The target is YbgC, an acyl-CoA thioester hydrolase from Gammaproteobacteria. The site is an exposed beta strand, together with the helix and loop residues beside it. All structures and outcomes here are model predictions, and none has been checked by experiment.

Target sequence: MRTLHPFCWPVRIYYEDTDTGGIVYHANYLKYFERARTELLRSIGVHQHTLFEEHTAFVVRHMDIDFLKGARLDEELTVQTTVPEVRRATLTFCQDLVNSEGDVLCRATVKVACVDSEKMKPKSIPKSIQSEILSER

The starting design, a 78-residue minibinder: RRRRLVAIALVQPRGVPARATFDVPGDDLYVTIRVRDPDGRLVSARARIPLFDDPDARVRVRDLTVGGRDFRVIAYFN

Co-folded model of the target and the binder:
Amino acid sequence: MRTLHPFCWPVRIYYEDTDTGGIVYHANYLKYFERARTELLRSIGVHQHTLFEEHTAFVVRHMDIDFLKGARLDEELTVQTTVPEVRRATLTFCQDLVNSEGDVLCRATVKVACVDSEKMKPKSIPKSIQSEILSER
Amino acid sequence: RRRRLVAIALVQPRGVPARATFDVPGDDLYVTIRVRDPDGRLVSARARIPLFDDPDARVRVRDLTVGGRDFRVIAYFN
Repeated sequence: MRTLHPFCWPVRIYYEDTDTGGIVYHANYLKYFERARTELLRSIGVHQHTLFEEHTAFVVRHMDIDFLKGARLDEELTVQTTVPEVRRATLTFCQDLVNSEGDVLCRATVKVACVDSEKMKPKSIPKSIQSEILSER
Repeated sequence: RRRRLVAIALVQPRGVPARATFDVPGDDLYVTIRVRDPDGRLVSARARIPLFDDPDARVRVRDLTVGGRDFRVIAYFN
């Protein structure tokens, strides 16, 4: 892929997402990243019904996370997601949680594997799904 | 019907930059945490968390001390 345009997903911070000092719990960052991956797939036509009909689920096999800076309740945040690698049975996501000033608060690389959703056994990404992902690179 | 890792949480000290690596090669979660200790030295620790050895459990908790700092890894599954 010569040019990658990140998929951007806004994060809304609620009081319950913060500690008593107004700092976002780091455990919530992984949740924000997971939601962004789901919405990226949805945005390119890979919906829950598509996955269901193809007996397909994606499960995390590897995740590197760099917790750089805390987020505050009053910050506007965005998860920026790219898919730098698409293999026969795996996808790799690169994700940054950024504030409105462009600071990266958290950075992740996530490798997911395609599995049969009923048996949870490894399988190749269905070509229809793989085509959708590749066409957006 | 088969059990799977659903989510991971890492509870860490406020204001301490850290790097975490999670590997799930099978039925175990391997966690490596790297952090700078108070002397500025880069230190790390690794833990293995069996996920599915108790059929009734839906969560595993593991505490780690790395560089004099306490971390808690929580794995949710089912």

The binder's second strand and the following loop run along the target's strand. Binder Ala18, Ala20, Phe22 and Val24 form backbone hydrogen bonds with target Phe67, Ile65, Met63 and Arg61, respectively. Each round mutates the best binder so far, called the incumbent. Below, residues belong to the binder unless identified as the target's.

## Round 1: R2K + A18K

Q: Loop residue Arg2 rests on target Met120, and Ala18 pairs its backbone with target Phe67. What do two lysines do?

A: Predicted affinity is about the same, and the starting design stays. Lys2 touches target Lys119 and Met120. Lys18 keeps the backbone bond, hydrogen-bonds to target His26 and lies against target His26 and Phe67. Gln12 loses its contact with target Phe67, so gains and losses may cancel.

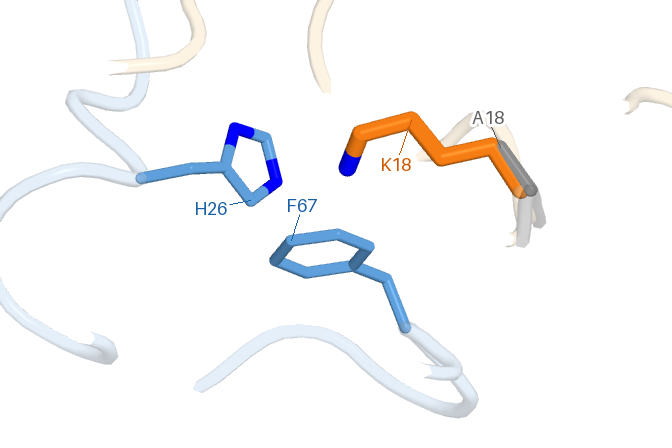
A18K beside target His26 and Phe67, with the old side chain in gray, the new one in orange and target residues in blue. Throughout, dashed lines are the polar contacts of just the one model drawn; the text follows the consensus of the predictions, so the two can differ.

## Round 2: P17A + T21P

Q: Loop residue Pro17 grazes target Phe67 and Leu68, while Thr21 touches and hydrogen-bonds to target Asp64. What if they become alanine and proline?

A: The variant ranks far lower, with no reliable binding pose. Proline lacks a backbone NH and fits poorly within strands, so it may distort the pairing strand, though P17A could also contribute.

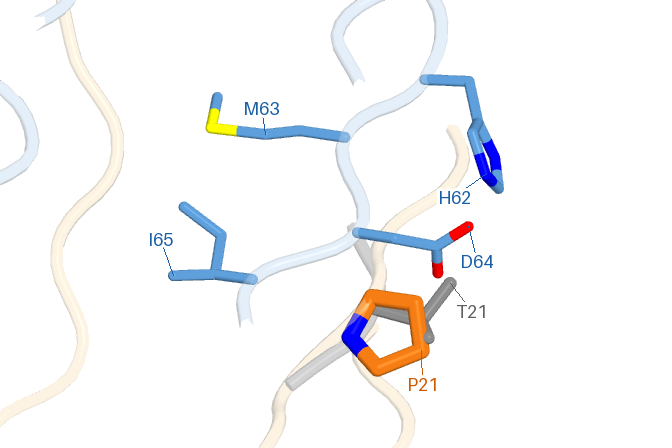
T21P laid onto the earlier design's pose, opposite target His62, Met63, Asp64 and Ile65.

## Round 3: F22Y

Q: Phe22 lies against target Met63 and Ile65. How does adding a hydroxyl to its ring play out?

A: Predicted affinity decreases. Tyr22 keeps the same contacts and Ala9 gains one with target Ala27, so the contacts do not explain the drop. Possibly the polar hydroxyl is costly in these greasy surroundings.

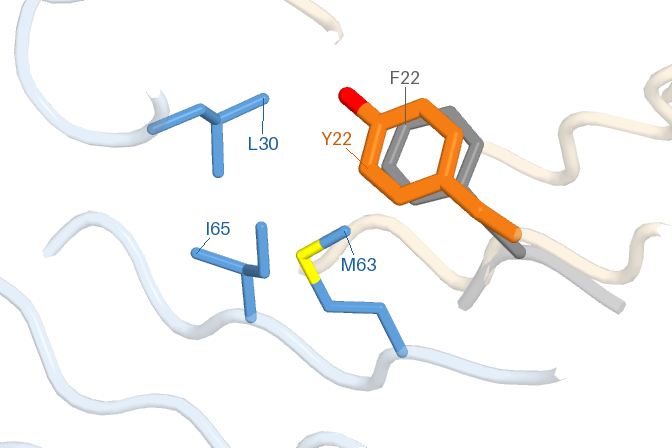
F22Y with target Leu30, Met63 and Ile65.

## Round 4: A20W + T21V

Q: Ala20 meets target Ile65 through its backbone, and Thr21 hydrogen-bonds to target Asp64. What happens with tryptophan and valine in this strand?

A: The pair outperforms the start in silico and becomes the incumbent. Trp20 keeps the backbone bond and covers target Ile65 and Phe67, while Val21 touches target Asp64 without a hydrogen bond. Ile8 loses contact with target Leu30, and Arg19 its salt bridge to target Asp66. Extra hydrophobic burial plausibly outweighs these losses, and valine's preference for strands may help.

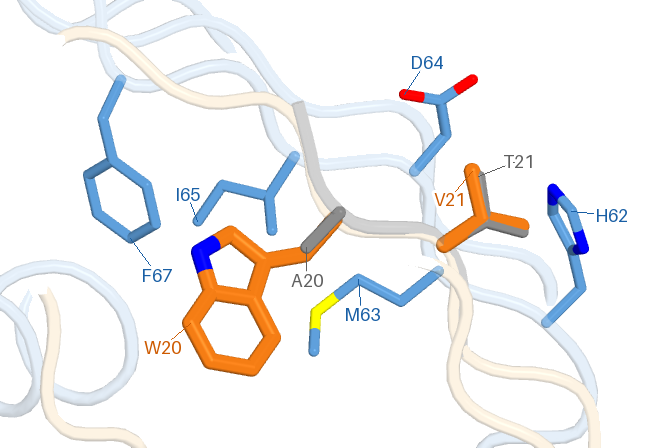
A20W + T21V along the target strand, including Asp64, Ile65 and Phe67.

## Round 5: L10Y + D23T

Q: Leu10, in the first strand, nestles among target His26, Leu30 and Phe67. Asp23, in the second, hydrogen-bonds to target His62. How do tyrosine and threonine fare?

A: Predicted affinity is much lower, and the binder cannot be placed with confidence. Tyrosine may be too bulky for the leucine's niche, but its effect cannot be separated from that of losing the aspartate.

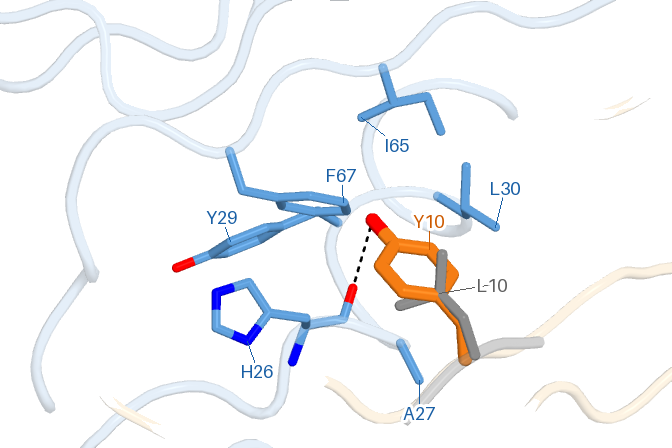
L10Y among target residues including His26, Ala27, Leu30 and Phe67.

## Round 6: R1H

Q: Arg1, at the binder's tip, only brushes target Glu118. Does histidine make a difference?

A: The ranking is essentially unchanged, so the incumbent stays. His1 makes no lasting target contact, which suggests that this terminal side chain contributes little.

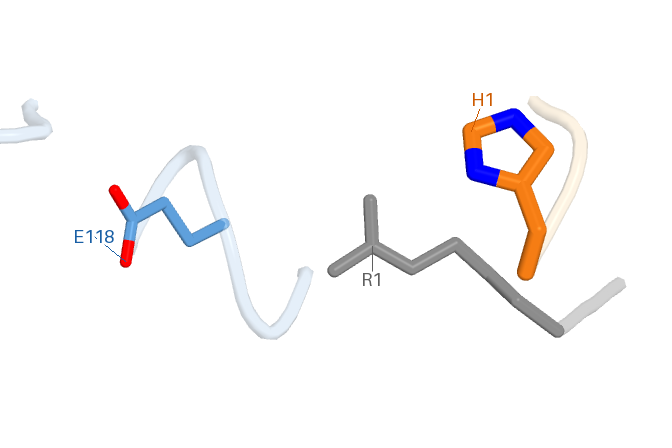
R1H near target Glu118.

## Round 7: A18W + F22L

Q: Ala18 pairs with target Phe67, while Phe22 both pairs with and leans on target Met63. What follows from tryptophan at 18 and leucine at 22?

A: This variant underperforms badly in silico and has no dependable pose. Tryptophan might crowd the area around target Phe67, or leucine might fill the phenylalanine's space poorly. Either could be responsible.

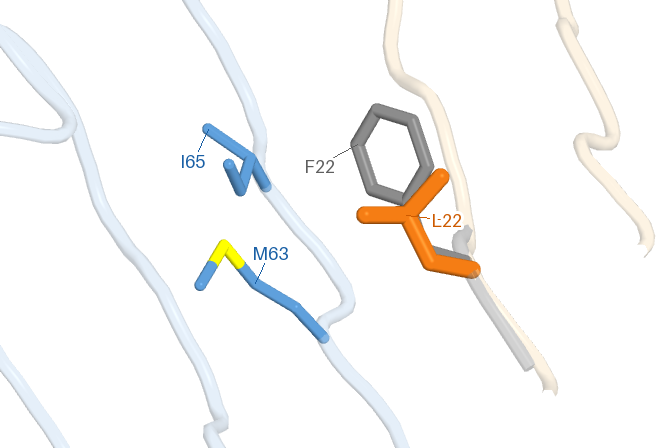
F22L next to target Met63 and Ile65.

## Round 8: R4Y

Q: Arg4, in the first strand, lies against target Met120. What does tyrosine do here?

A: The mutation is expected to enhance affinity, and it is carried forward. Tyr4 touches the same methionine, so the likely difference is the quality of the contact. An aromatic ring generally suits a sulfur-containing, nonpolar side chain better than a flexible, charged arginine does.

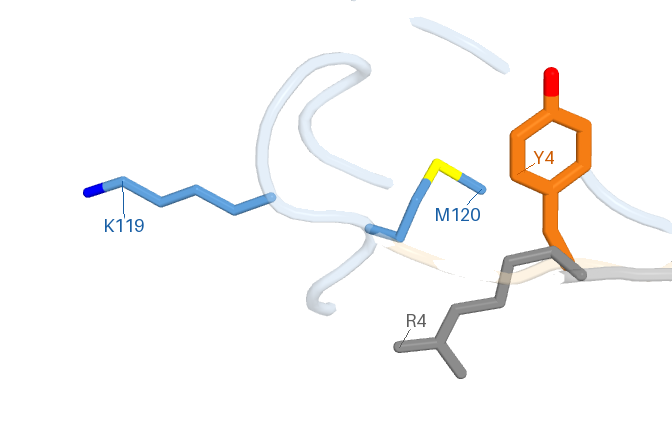
R4Y with target Lys119 and Met120.

## Round 9: Q12A + D23E

Q: Loop residue Gln12 hydrogen-bonds to target His26 and touches both it and target Phe67. Asp23 now just skims target Arg61 and His62. What if the first shrinks to alanine and the second lengthens to glutamate?

A: Predicted affinity decreases sharply. Ala12 retains only packing against target His26, and Glu23 remains marginal. Leu10 loses target His26 and Trp20 loses target Ile65, although Arg14 gains a hydrogen bond to the backbone of target Gly21. The missing glutamine contacts are the likelier cause, but are not isolated.

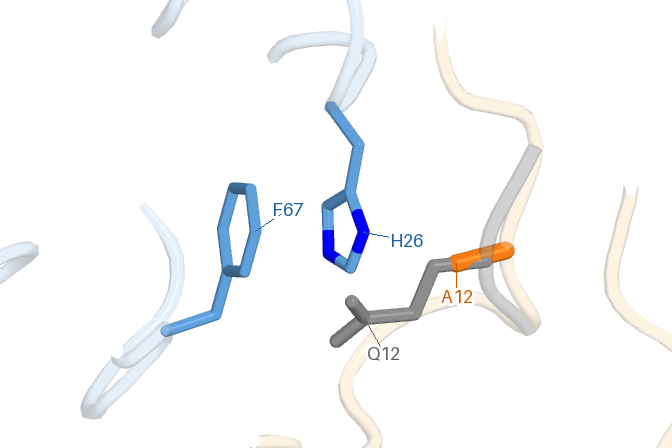
Q12A beside target His26 and Phe67.

## Round 10: Y4F + A18I

Q: Tyr4 sits on target Met120, and Ala18 pairs with target Phe67. How do phenylalanine and isoleucine compare?

A: Together they rank far lower. Phe4 touches target Val59 and Met120, Ile18 keeps the backbone bond, and Leu10 loses target His26. These modest shifts hardly explain so large a drop. The tyrosine hydroxyl may matter, or branched isoleucine may disturb its neighbors.

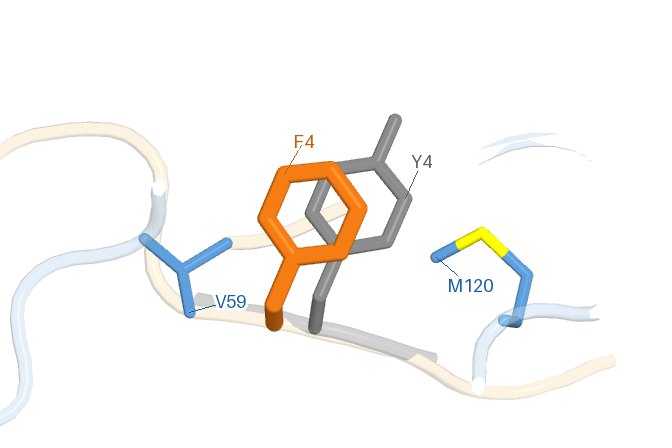
Y4F with target Val59 and Met120.

## Round 11: Y4R + Q12P

Q: Tyr4 contacts target Met120, and Gln12 engages target His26 and Phe67. What comes of restoring arginine at 4 and placing proline at 12?

A: The combination is expected to reduce affinity greatly, and no convincing pose emerges. Y4R undoes the gain of round 8. Proline probably adds to the cost, since it restricts the loop and cannot supply glutamine's hydrogen bond.

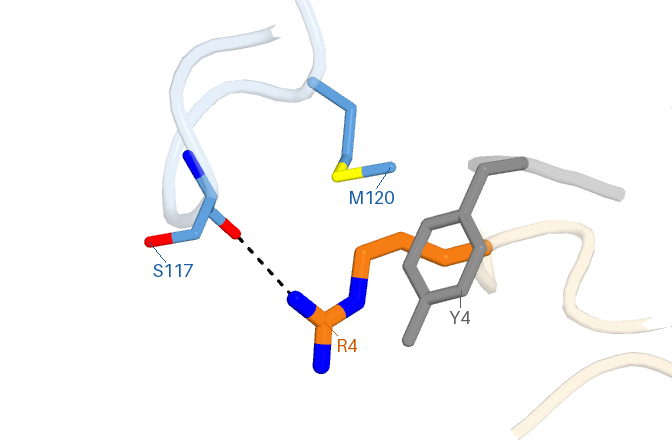
Y4R near target Ser117 and Met120.

## Round 12: A9N + V11L

Q: Ala9 and Val11 flank Leu10 in the first strand, and neither touches the target consistently. What do asparagine and leucine bring?

A: Predicted affinity increases, and both mutations join the incumbent. Asn9 only grazes target Ala27 and Leu11 has no stable target contact, but Leu10 now reaches target Ala27. The benefit may be indirect, through a small adjustment of the strand, and neither mutation can be credited alone.

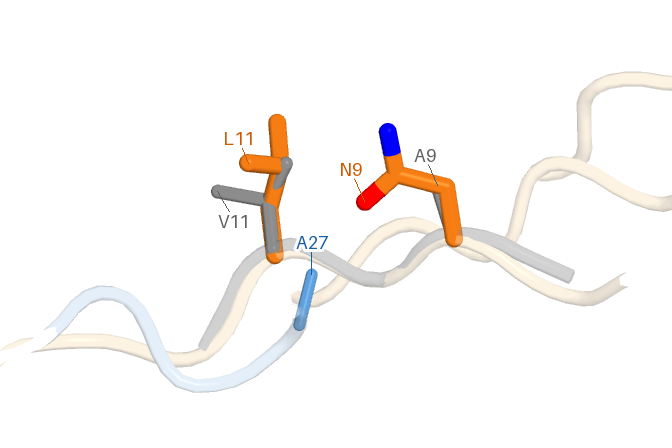
A9N + V11L with target Ala27.

## Round 13: W20A

Q: Trp20 covers target Ile65 and Phe67. What happens when it returns to alanine while Val21 stays?

A: The reversion ranks far below the incumbent. Ala20 keeps the backbone bond but loses the side-chain packing. Elsewhere, contacts with target Ala27 rearrange, Asp23 gains a hydrogen bond to target His62, and Arg14 loses its salt bridge to target Asp19. This single mutation isolates the tryptophan's value, which probably comes from burying the hydrophobic patch.

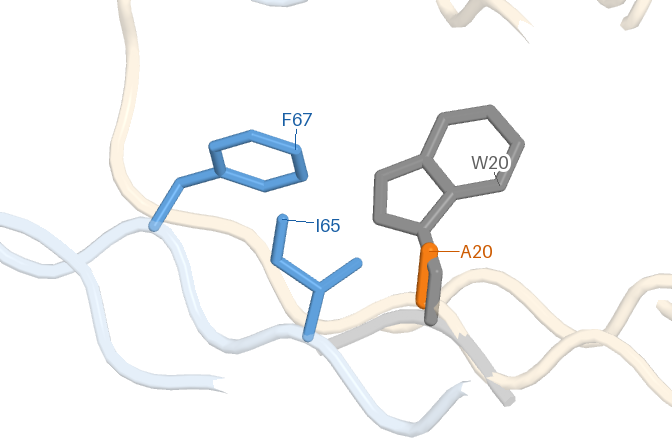
W20A opposite target Ile65 and Phe67.

## Round 14: Y4L + L5P

Q: In the incumbent, Tyr4 rests on target Val59 and Met120, and Leu5 brushes target Val59. How does the first strand respond to leucine at 4 and proline at 5?

A: Predicted affinity is far lower. Neither new residue holds a target contact. The second strand gains some contacts, but Ile8 loses target Leu30, Leu10 loses target Ala27, and Gln12 loses a backbone hydrogen bond to target His26. That pattern suggests proline unsettles the first strand, perhaps compounded by losing the ring.

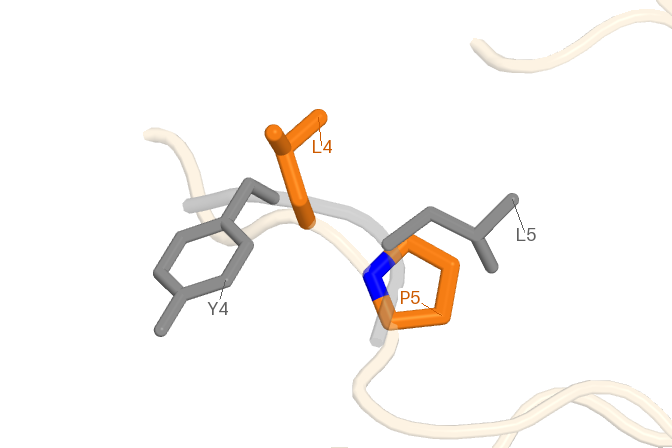
Y4L + L5P with the old binder laid onto the new pose, and no target residue near enough to draw.

## Round 15: Y4L + Q12V

Q: Tyr4 touches target Val59 and Met120. Gln12 hydrogen-bonds to target His26 through backbone and side chain, and touches target Phe67. What about leucine and valine in their places?

A: The variant underperforms by a wide margin in silico. Leu4 keeps both partners, but Val12 merely touches target His26. Leu10 and Val24 lose packing against target Ala27 and Arg61, respectively, while Asp23 bonds to target His62. The lost hydrogen bonds at 12 are a plausible cause, though leucine may also be a poor substitute for tyrosine.

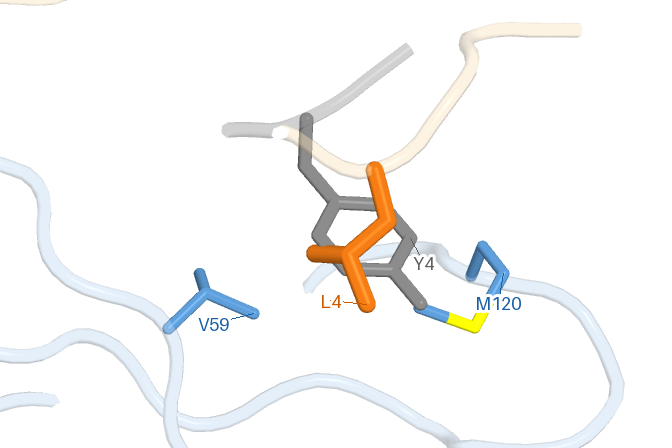
Y4L beside target Val59 and Met120.

## Round 16: L5P + R14D

Q: Leu5 lightly touches target Val59, and loop residue Arg14 forms a salt bridge with target Asp19. What is the effect of proline at 5 and aspartate at 14?

A: The design ranks lower. Pro5 has no persistent target contact, and Asp14 puts a negative charge near target Asp19. Leu10 and Val24 again lose packing against target Ala27 and Arg61. Charge repulsion and strand distortion are both reasonable explanations.

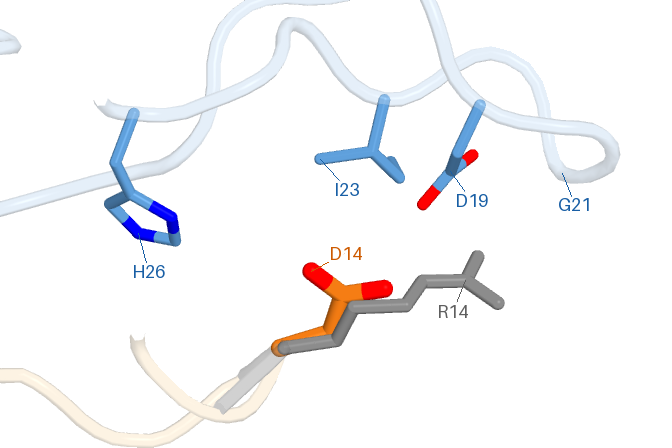
R14D with target Asp19, Gly21, Ile23 and His26.

## What this target wants

The best design is the one from round 12. It carries R4Y + A9N + V11L + A20W + T21V, ranks far higher than the start, and has a confidently predicted interface.

Final sequence: RRRYLVAINLLQPRGVPARWVFDVPGDDLYVTIRVRDPDGRLVSARARIPLFDDPDARVRVRDLTVGGRDFRVIAYFN

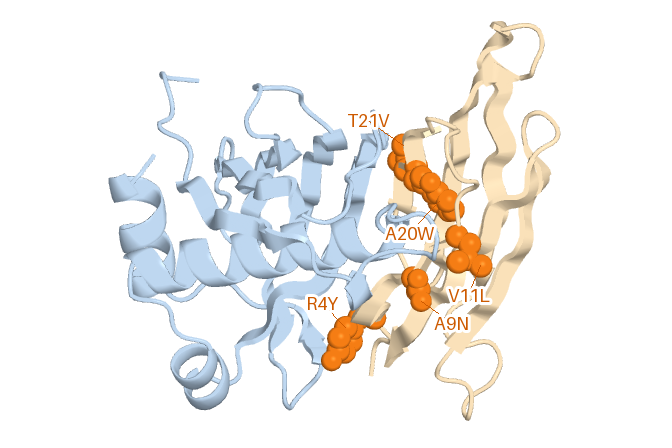
The final complex, with the target in pale blue, the binder in pale orange and side chains that differ from the start as orange spheres.

The predictions favor a binder that pairs its backbone with the target's strand through positions 18, 20, 22 and 24, then covers the adjacent hydrophobic surface. Single mutations give the clearest preferences: tryptophan over alanine at 20, against target Ile65 and Phe67; tyrosine over arginine at 4, against target Met120; and phenylalanine over tyrosine at 22, against target Met63.

Paired mutations give more tentative guidance. They favor leucine at 10 against the target's helix, a hydrogen-bonding glutamine at 12 for target His26, and a positive charge at 14 for target Asp19. Asn9 and Leu11 help as a pair despite scarcely touching the target, so the neighbors of contact residues deserve attention too.

The same paired rounds argue against proline in either strand, a negative charge facing target Asp19, and bulky hydrophobic residues at 18, where flexible lysine appears tolerated. The changes tried at positions 1 and 2 show little effect, and added contacts do not by themselves mean higher predicted affinity.